Shaping a two-helix minibinder against a Lactococcus IrrE-like protein

A tyrosine on a loop stands out in a largely helical site on the IrrE N-terminal-like domain-containing protein from Lactococcus. Nearby lies a leucine-rich surface bordered by charged side chains.

Target sequence: MLSKIKRLIKEIGIEIQYMDFSGNGYFGIENNTAIIFINESLDEIETSLTLLHETAHFLNGDCKKYITNHFQNDNLEFEANKYMISKVMRMLDEKYDFTPDTNYQQIIDSLNLPYHLDGVIVDEFNDIISDKFGMTPYQ

Starting binder, 71 residues: MSEEEMVKEARELHKKKIAVEARIERLLRLLEEAKGDKEKEKKYRAEIAEAVAELAMINYKMMIVLADALN

Predicted complex (target, then binder):
């Protein structure tokens, strides 16, 4: 399990470094290389789960930086992010054909957006489903 | 999925990610150069949104491959 997870993380361009610190792990970028730092006192299961957790944060952050940085206006930043999320959700539906049972939480997690935008993703998903099926997914 | 199939998929997804990120960075430069031209700005914003959607799907697939390694 752990050796397989470490091998896969390295294949996606992320380095792993063990250190002694407080906490389980965190990620950083050094010389354009993504690095996950893991507390050396963790056991094998804790290490595996922490590596997966930090990898998820790193991958989700890539999308966020392009959405947020693309729209850098004070009062319009929320509306610009809302527009981008609406566009992305519609494109994802076109490609993957959303149904009421689609796990859109993974989409939210993949985009790694500020908490105040989670409602926009939920609202857009519901709008897409209403347009396609005439219903709200969780009614 | 075997470990070797997981490694092959992760490698291919990473290669695609690098290409999509390079495309997004190029489009961001074009958008900045097009400031004041509303038709070009609209075009580049649409292309950026498409590329970000593809990046999100690549990252989603990467997470699926990594999650499968727990099994």
């Amino acid at each position: 399990m752990l050796s397989k997870i470490k091998r896969l993380i390295k294949e996606i361009g992320i380095e792993i470094q063990y250190m002694d610190f407080s906490g389980n792990g965190y990620f950083g970028i050094e010389n354009n290389t993504a690095i996950i730092f893991i507390n050396e006192s963790l056991d094998e299961i804790e290490t595996s789960l922490t590596l997966l957790h930090e990898t998820a944060h790193f991958l989700n952050g890539d999308c966020k930086k392009y959405i947020t940085n693309h729209f850098q206006n004070d009062n319009l930043e929320f509306e610009a992010n809302k527009y981008m999320i609406s566009k992305v959700m519609r494109m994802l539906d076109e490609k993957y054909d959303f149904t009421p049972d689609t796990n859109y939480q993974q989409i939210i997690d993949s985009l790694n957006l500020p908490y105040h935008l989670d409602g926009v993703i939920v609202d857009e998903f519901n709008d897409i489903i209403s347009d396609k099926f005439g219903m709200t997914p969780y009614q | 999925m075997s470990e070797e199939e997981m490694v092959k998929e992760a490698r291919e997804l990473h290669k695609k990610k690098i290409a999509v990120e390079a495309r997004i960075e190029r489009l961001l430069r074009l958008l900045e150069e097009a400031k004041g031209d509303k038709e070009k700005e609209k075009k580049y914003r649409a292309e950026i949104a498409e590329a970000v959607a593809e990046l999100a799907m690549i990252n989603y697939k990467m997470m699926i491959v990594l999650a499968d390694a727990l099994n």

The binder's first helix runs from the target's Arg7 toward that tyrosine, Tyr66, while its second covers the target's Leu8, Leu52 and Leu59. All structures and changes in binding here come from computation, with nothing measured. Each design makes substitutions in the best binder so far, the working design, and is compared with it.

L31M+L66E sharply reduces predicted binding, and no reliable pose emerges. On the second helix, binder Leu66 lies against the target's Leu8, Leu52 and Thr55, whereas Leu31 on the first only grazes the target's His70. Burying a carboxylate among leucines is the likelier problem, though the substitutions are not separated.

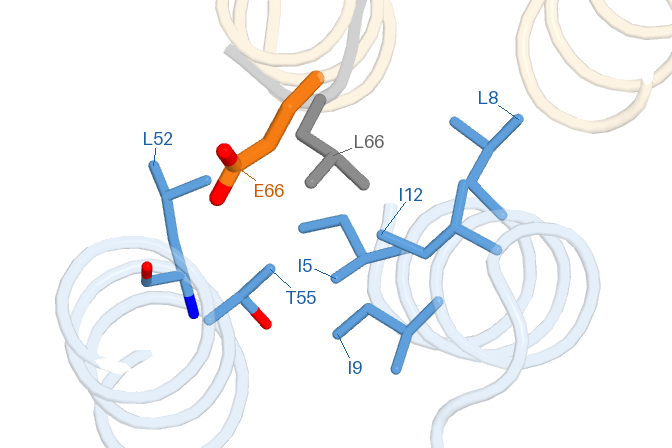
L66E laid onto the earlier pose near target Leu8, Leu52 and Thr55, with the old side chain gray, the new one orange and target residues blue. These views use one predicted model apiece and draw its polar contacts as dashes; the text counts only contacts that most of the models share.

E4F+L66R ranks lower, also without a trustworthy pose. Phenylalanine cannot replace the salt bridge from binder Glu4, on the first helix, to the target's Arg7, and arginine brings a positive charge into the nonpolar site of binder Leu66. Either could be responsible.

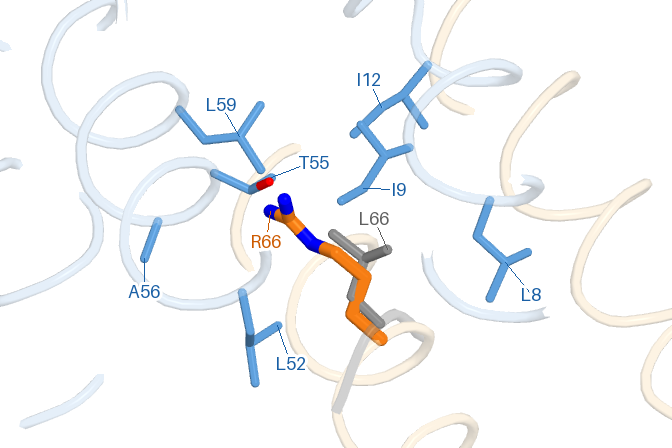
L66R laid onto the earlier pose among target Leu8, Leu52 and Thr55.

With R11Y+H14V, predicted binding is reduced and the placement becomes uncertain. In the first helix, binder Arg11 pairs with the target's Glu11, and His14 touches the target's Ile12 and Gly13, hydrogen bonding to the Ile12 backbone. Tyrosine lacks the charge and valine's side chain cannot hydrogen bond, so both polar links are probably lost.

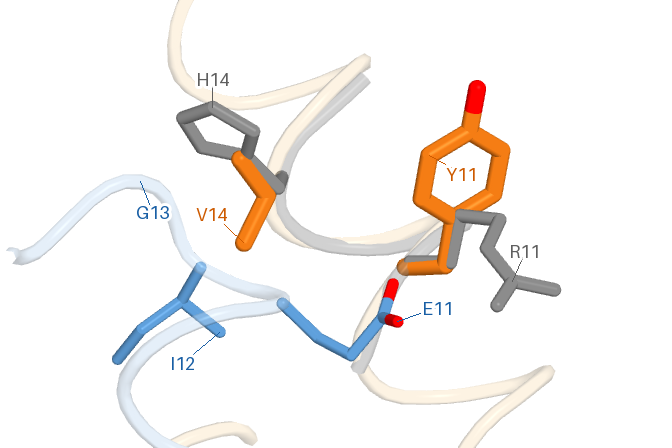
R11Y+H14V laid onto the earlier pose beside target Glu11, Ile12 and Gly13.

E4K ranks lower and leaves the pose unresolved. Here the result belongs to a single position: binder Glu4 offers a negative charge to the target's Arg7, and lysine would offer a like charge instead. That salt bridge appears to matter.

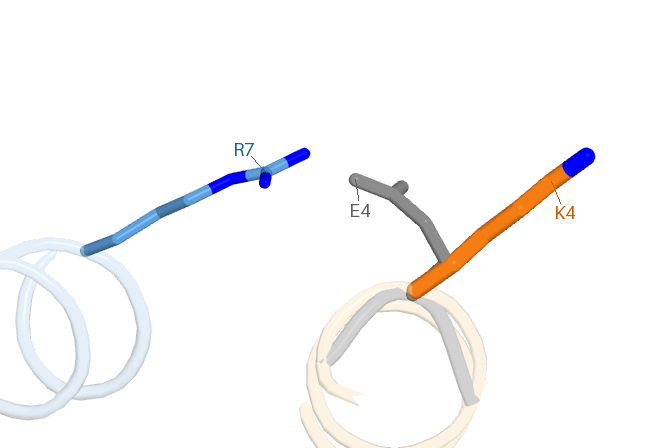
E4K laid onto the earlier pose next to target Arg7.

A10L+L66E reduces predicted binding, with no dependable model of the complex. Binder Ala10, on the first helix, just brushes the target's Leu8, Glu11 and Ile12, so leucine might fill space or crowd them. Whichever it does, it does not rescue a binder with glutamate in place of Leu66.

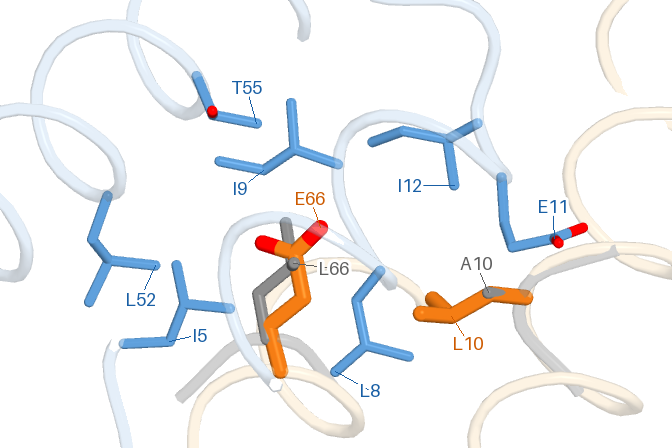
A10L+L66E laid onto the earlier pose near target Leu8, Glu11, Ile12 and Leu52.

For E3Q+M57Y, the ranking is lower and the binder has no convincing placement. Glu3, early in the first helix, rests against the target's Lys4 and forms a salt bridge with Arg7, which neutral glutamine cannot preserve. Binder Met57, on the second helix, only skims the target's Leu92. Lost charge or added aromatic bulk could be to blame.

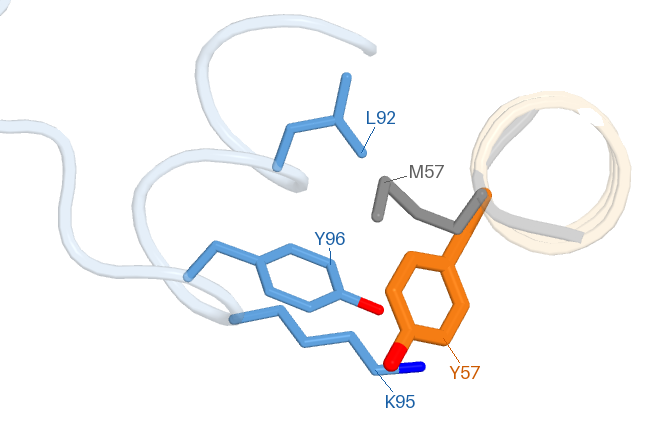
M57Y laid onto the earlier pose near target Leu92, Lys95 and Tyr96.

M63D reduces predicted binding and yields no reliable pose. Binder Met63 reaches from the second helix to the target's Thr55, Ala56 and Leu59. Aspartate is shorter and charged, so it would presumably cover less of this surface while paying to shed its water.

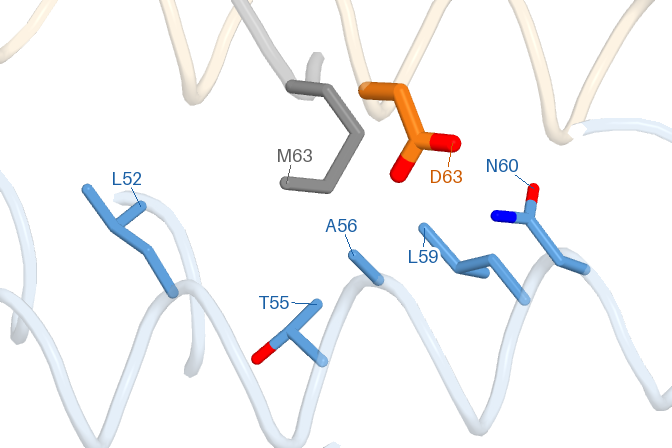
M63D beside target Thr55, Ala56 and Leu59.

M63F leaves predicted binding essentially unchanged. The pose shifts, and the ring keeps the target's Ala56 while trading Thr55 and Leu59 for Leu52, Ala80 and Met84. Binder Tyr60 and Ile64 gain the target's Glu79 and Tyr83, but binder Leu28 leaves the target's His70. The position seems to need hydrophobic character more than one exact shape. The starting binder remains the working design.

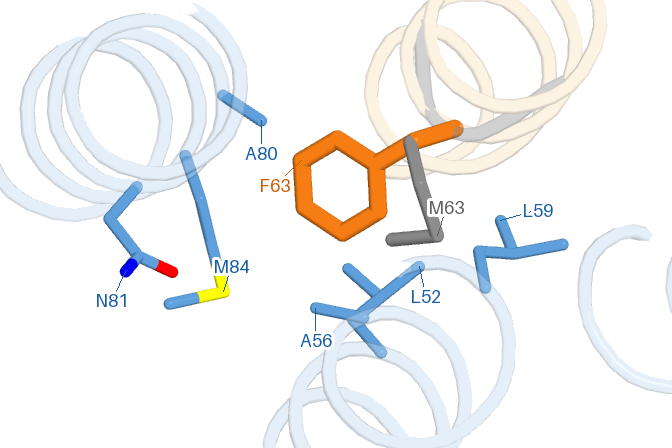
M63F near target Leu52, Ala56, Ala80 and Met84, with the old binder laid onto the new pose.

H14K+L70M improves predicted binding. Binder Lys14 keeps histidine's hydrogen bond to the backbone of the target's Ile12, though it no longer touches Gly13. At the end of the second helix, Met70 meets the same target residues as leucine: Met1, Ile5, Leu49 and Leu52. Binder Arg11 now lies against the target's Glu11, but also nears the like-charged Arg7. These contacts do not clearly explain the gain. Both substitutions enter the working design.

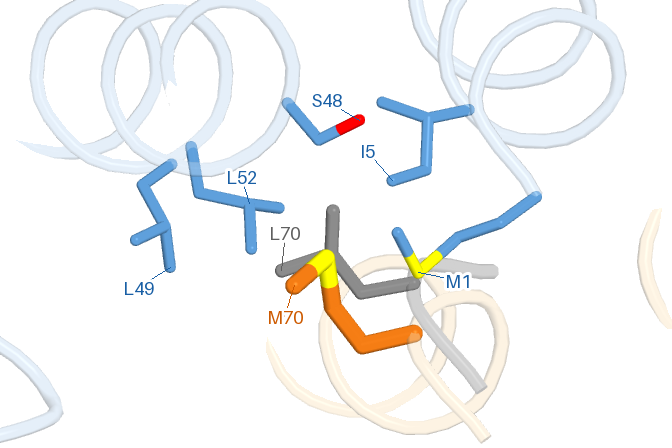
L70M among target Met1, Ile5, Leu49 and Leu52, with the old binder laid onto the new pose.

N71D ranks much higher. The binder's terminal Asn71, just beyond the second helix, has no persistent contact, whereas aspartate lies against the target's Lys87 and forms a salt bridge. The pose shifts as well: binder Asn59 gains a hydrogen bond to the target's Asp62, and Tyr60 reaches the target's Leu76 and Glu79, while binder Glu25 loses its hydrogen bond to the target's Tyr66. The new charge pair plausibly anchors this arrangement. Asp71 is carried forward.

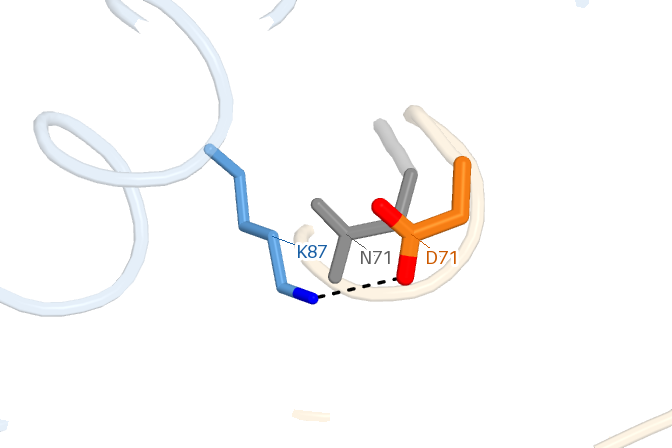
N71D beside target Lys87, with the old binder laid onto the new pose.

With L30E+M70L, predicted binding is improved. Binder position 30, on the first helix, makes no lasting target contact as either residue. In the shifted pose, methionine and the restored leucine at 70 both meet the target's Met1, Leu52, Lys87 and Val88. Leucine might fit this setting better, or glutamate might suit an exposed position, but the contacts cannot tell us. This becomes the working design.

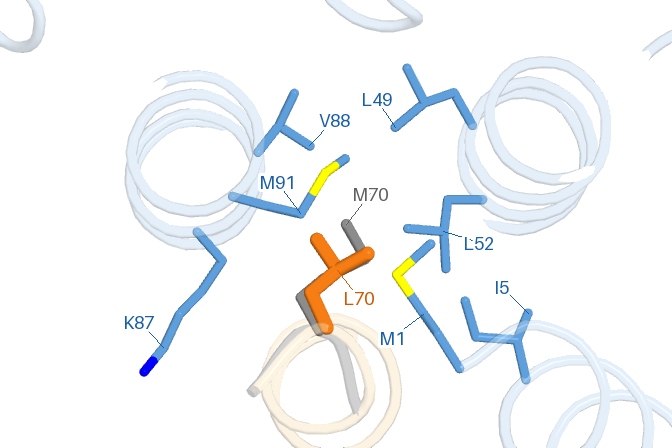
M70L among target Met1, Leu52, Lys87 and Val88.

E21R+I24M ranks far lower. On the first helix, binder Glu21 sits near the target's like-charged Asp62 but pairs with Lys65; arginine exchanges that salt bridge for one with Asp62. Met24 touches the target's Tyr66 just as isoleucine does. Meanwhile, binder Lys14 loses its hydrogen bond to the target's backbone. Relieving an apparent repulsion may cost more than it returns, although the effect of methionine is not separable.

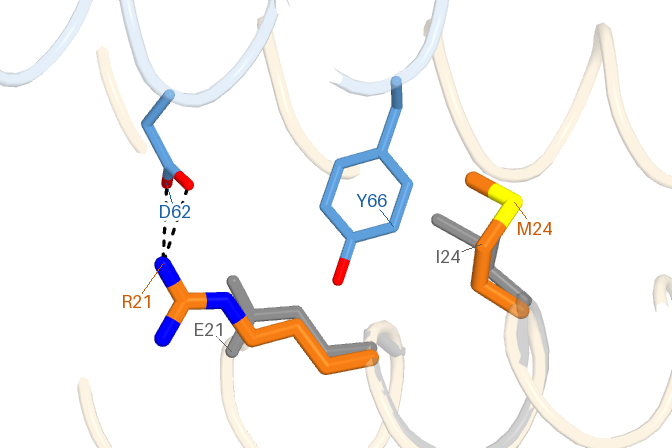
E21R+I24M near target Asp62 and Tyr66, with the old binder laid onto the new pose.

E4Y+M6H reduces predicted binding. Binder Tyr4 finds no stable partner, giving up glutamate's salt bridge to the target's Arg7. Nearby on the first helix, His6 keeps methionine's contact with the target's Leu8 and adds a hydrogen bond to Lys4. Given the result for E4K, the missing salt bridge is the stronger suspect.

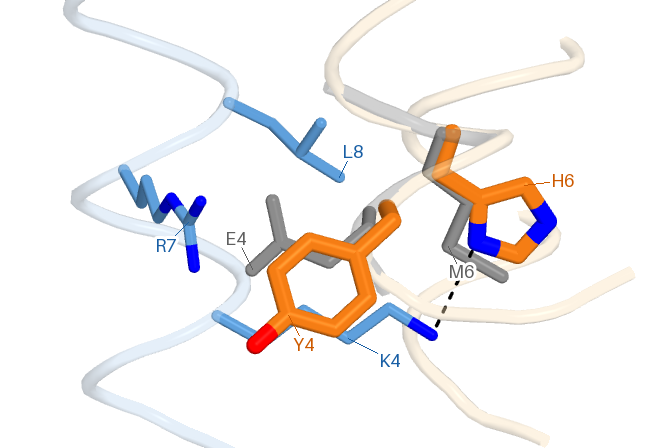
E4Y+M6H beside target Lys4, Arg7 and Leu8.

Under V7M+L66M, predicted binding falls steeply and the pose becomes unreliable. Binder Val7, on the first helix, nestles against the target's Arg7 and Glu11, and Leu66 now contacts the target's Leu8, Ile12, Leu52 and Thr55. Both replacements are hydrophobic, which suggests that at least one of these positions also needs a compact, branched shape.

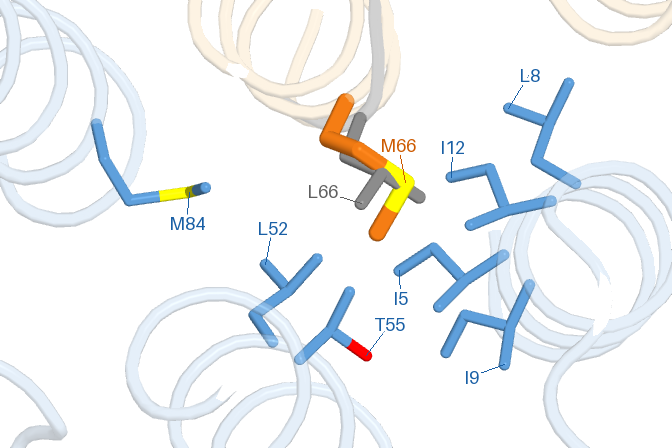
L66M laid onto the earlier pose among target Leu8, Ile12, Leu52 and Thr55.

A49L+D71P ranks much lower. On the second helix, binder Leu49 reaches the target's Ala80 and Tyr83, where alanine has no regular contact. Pro71 touches the target's Met1 but abandons Lys87, and binder Asn59, Tyr60 and Asp68 lose contacts with the target's Asp62, Leu76 and Tyr83, respectively. This partly undoes the gains of N71D, pointing to the lost carboxylate, though the larger leucine could also interfere.

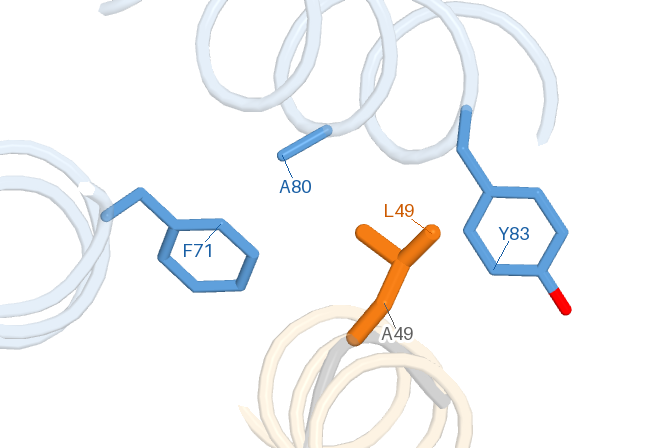
A49L near target Ala80 and Tyr83, with the old binder laid onto the new pose.

V7I+I64D greatly reduces predicted binding. Binder Ile7 keeps valine's contacts and adds the target's Leu8. On the second helix, Ile64 rests against the target's Tyr83, but aspartate holds no partner. The pose shifts, breaking the links from binder Glu21 and Asn59 to the target's Lys65 and Asp62. Losing nonpolar contact with the tyrosine ring is a reasonable explanation, though extra bulk at 7 may contribute.

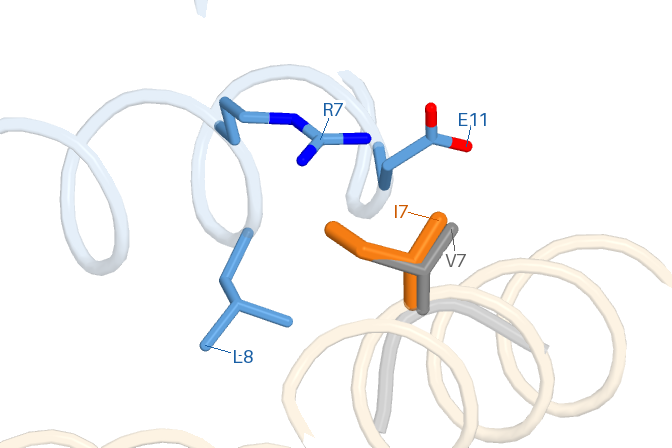
V7I beside target Arg7, Leu8 and Glu11, with the old binder laid onto the new pose.

For V7Y+E21Y, the ranking is far lower. Binder Tyr7 touches the target's Arg7 and Leu8 but leaves Glu11. Tyr21 hydrogen bonds to the target's Asp62 and meets Tyr66, at the expense of the Lys65 salt bridge. Binder Glu3 also loses its salt bridge and Lys14 its backbone hydrogen bond. The larger rings may unsettle the first helix.

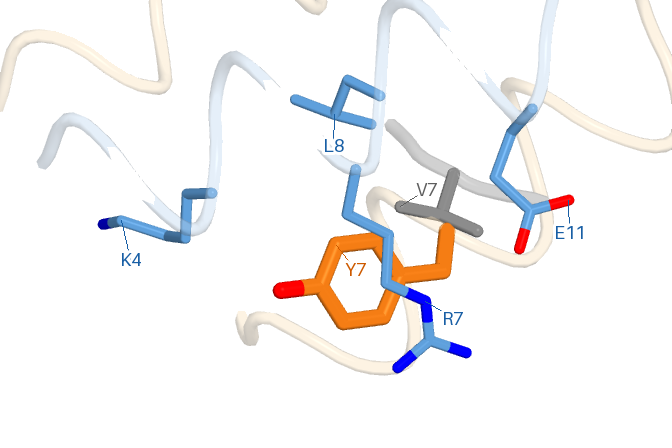
V7Y beside target Lys4, Arg7, Leu8 and Glu11.

The best design overall carries H14K+L30E+N71D, with leucine restored at 70. It ranks far higher than the start, and its interface is predicted with confidence.

Final binder: MSEEEMVKEARELKKKKIAVEARIERLLRELEEAKGDKEKEKKYRAEIAEAVAELAMINYKMMIVLADALD

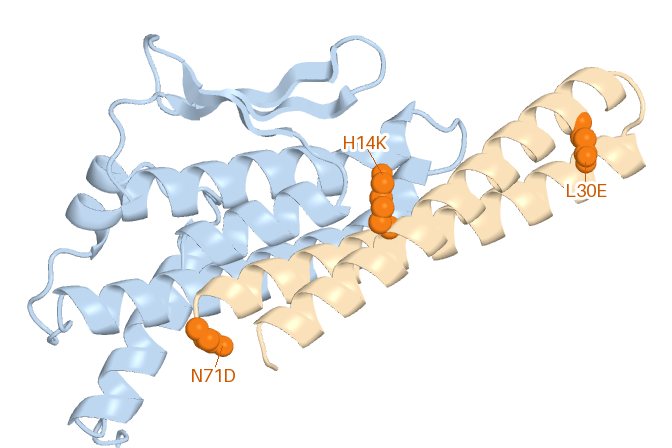
The final complex, with the target pale blue, the binder pale orange and side chains that differ from the start as orange spheres.

The predictions favor a hydrophobic second helix held in place by charge pairs at the edges of the site. Binder Met63 and Leu66 cover the surface around the target's Leu8, Leu52 and Leu59, with Leu70 near Val88 and Ile64 against Tyr83. Phenylalanine is tolerated at 63 in the starting binder, but every design that puts a charge at 63, 64 or 66 ranks lower.

At the edges, the clearest preferences are for acidic side chains: binder Glu4 facing the target's Arg7, and Asp71 facing the target's Lys87. Evidence from paired substitutions also supports keeping binder Glu3 near the target's Arg7, Arg11 against Glu11, Glu21 against Lys65, a hydrogen-bond donor at 14 for the Ile12 backbone, and a small valine at 7. The changes to avoid, in these models, are burying charge, enlarging position 7, and giving up the edge salt bridges for new contacts elsewhere.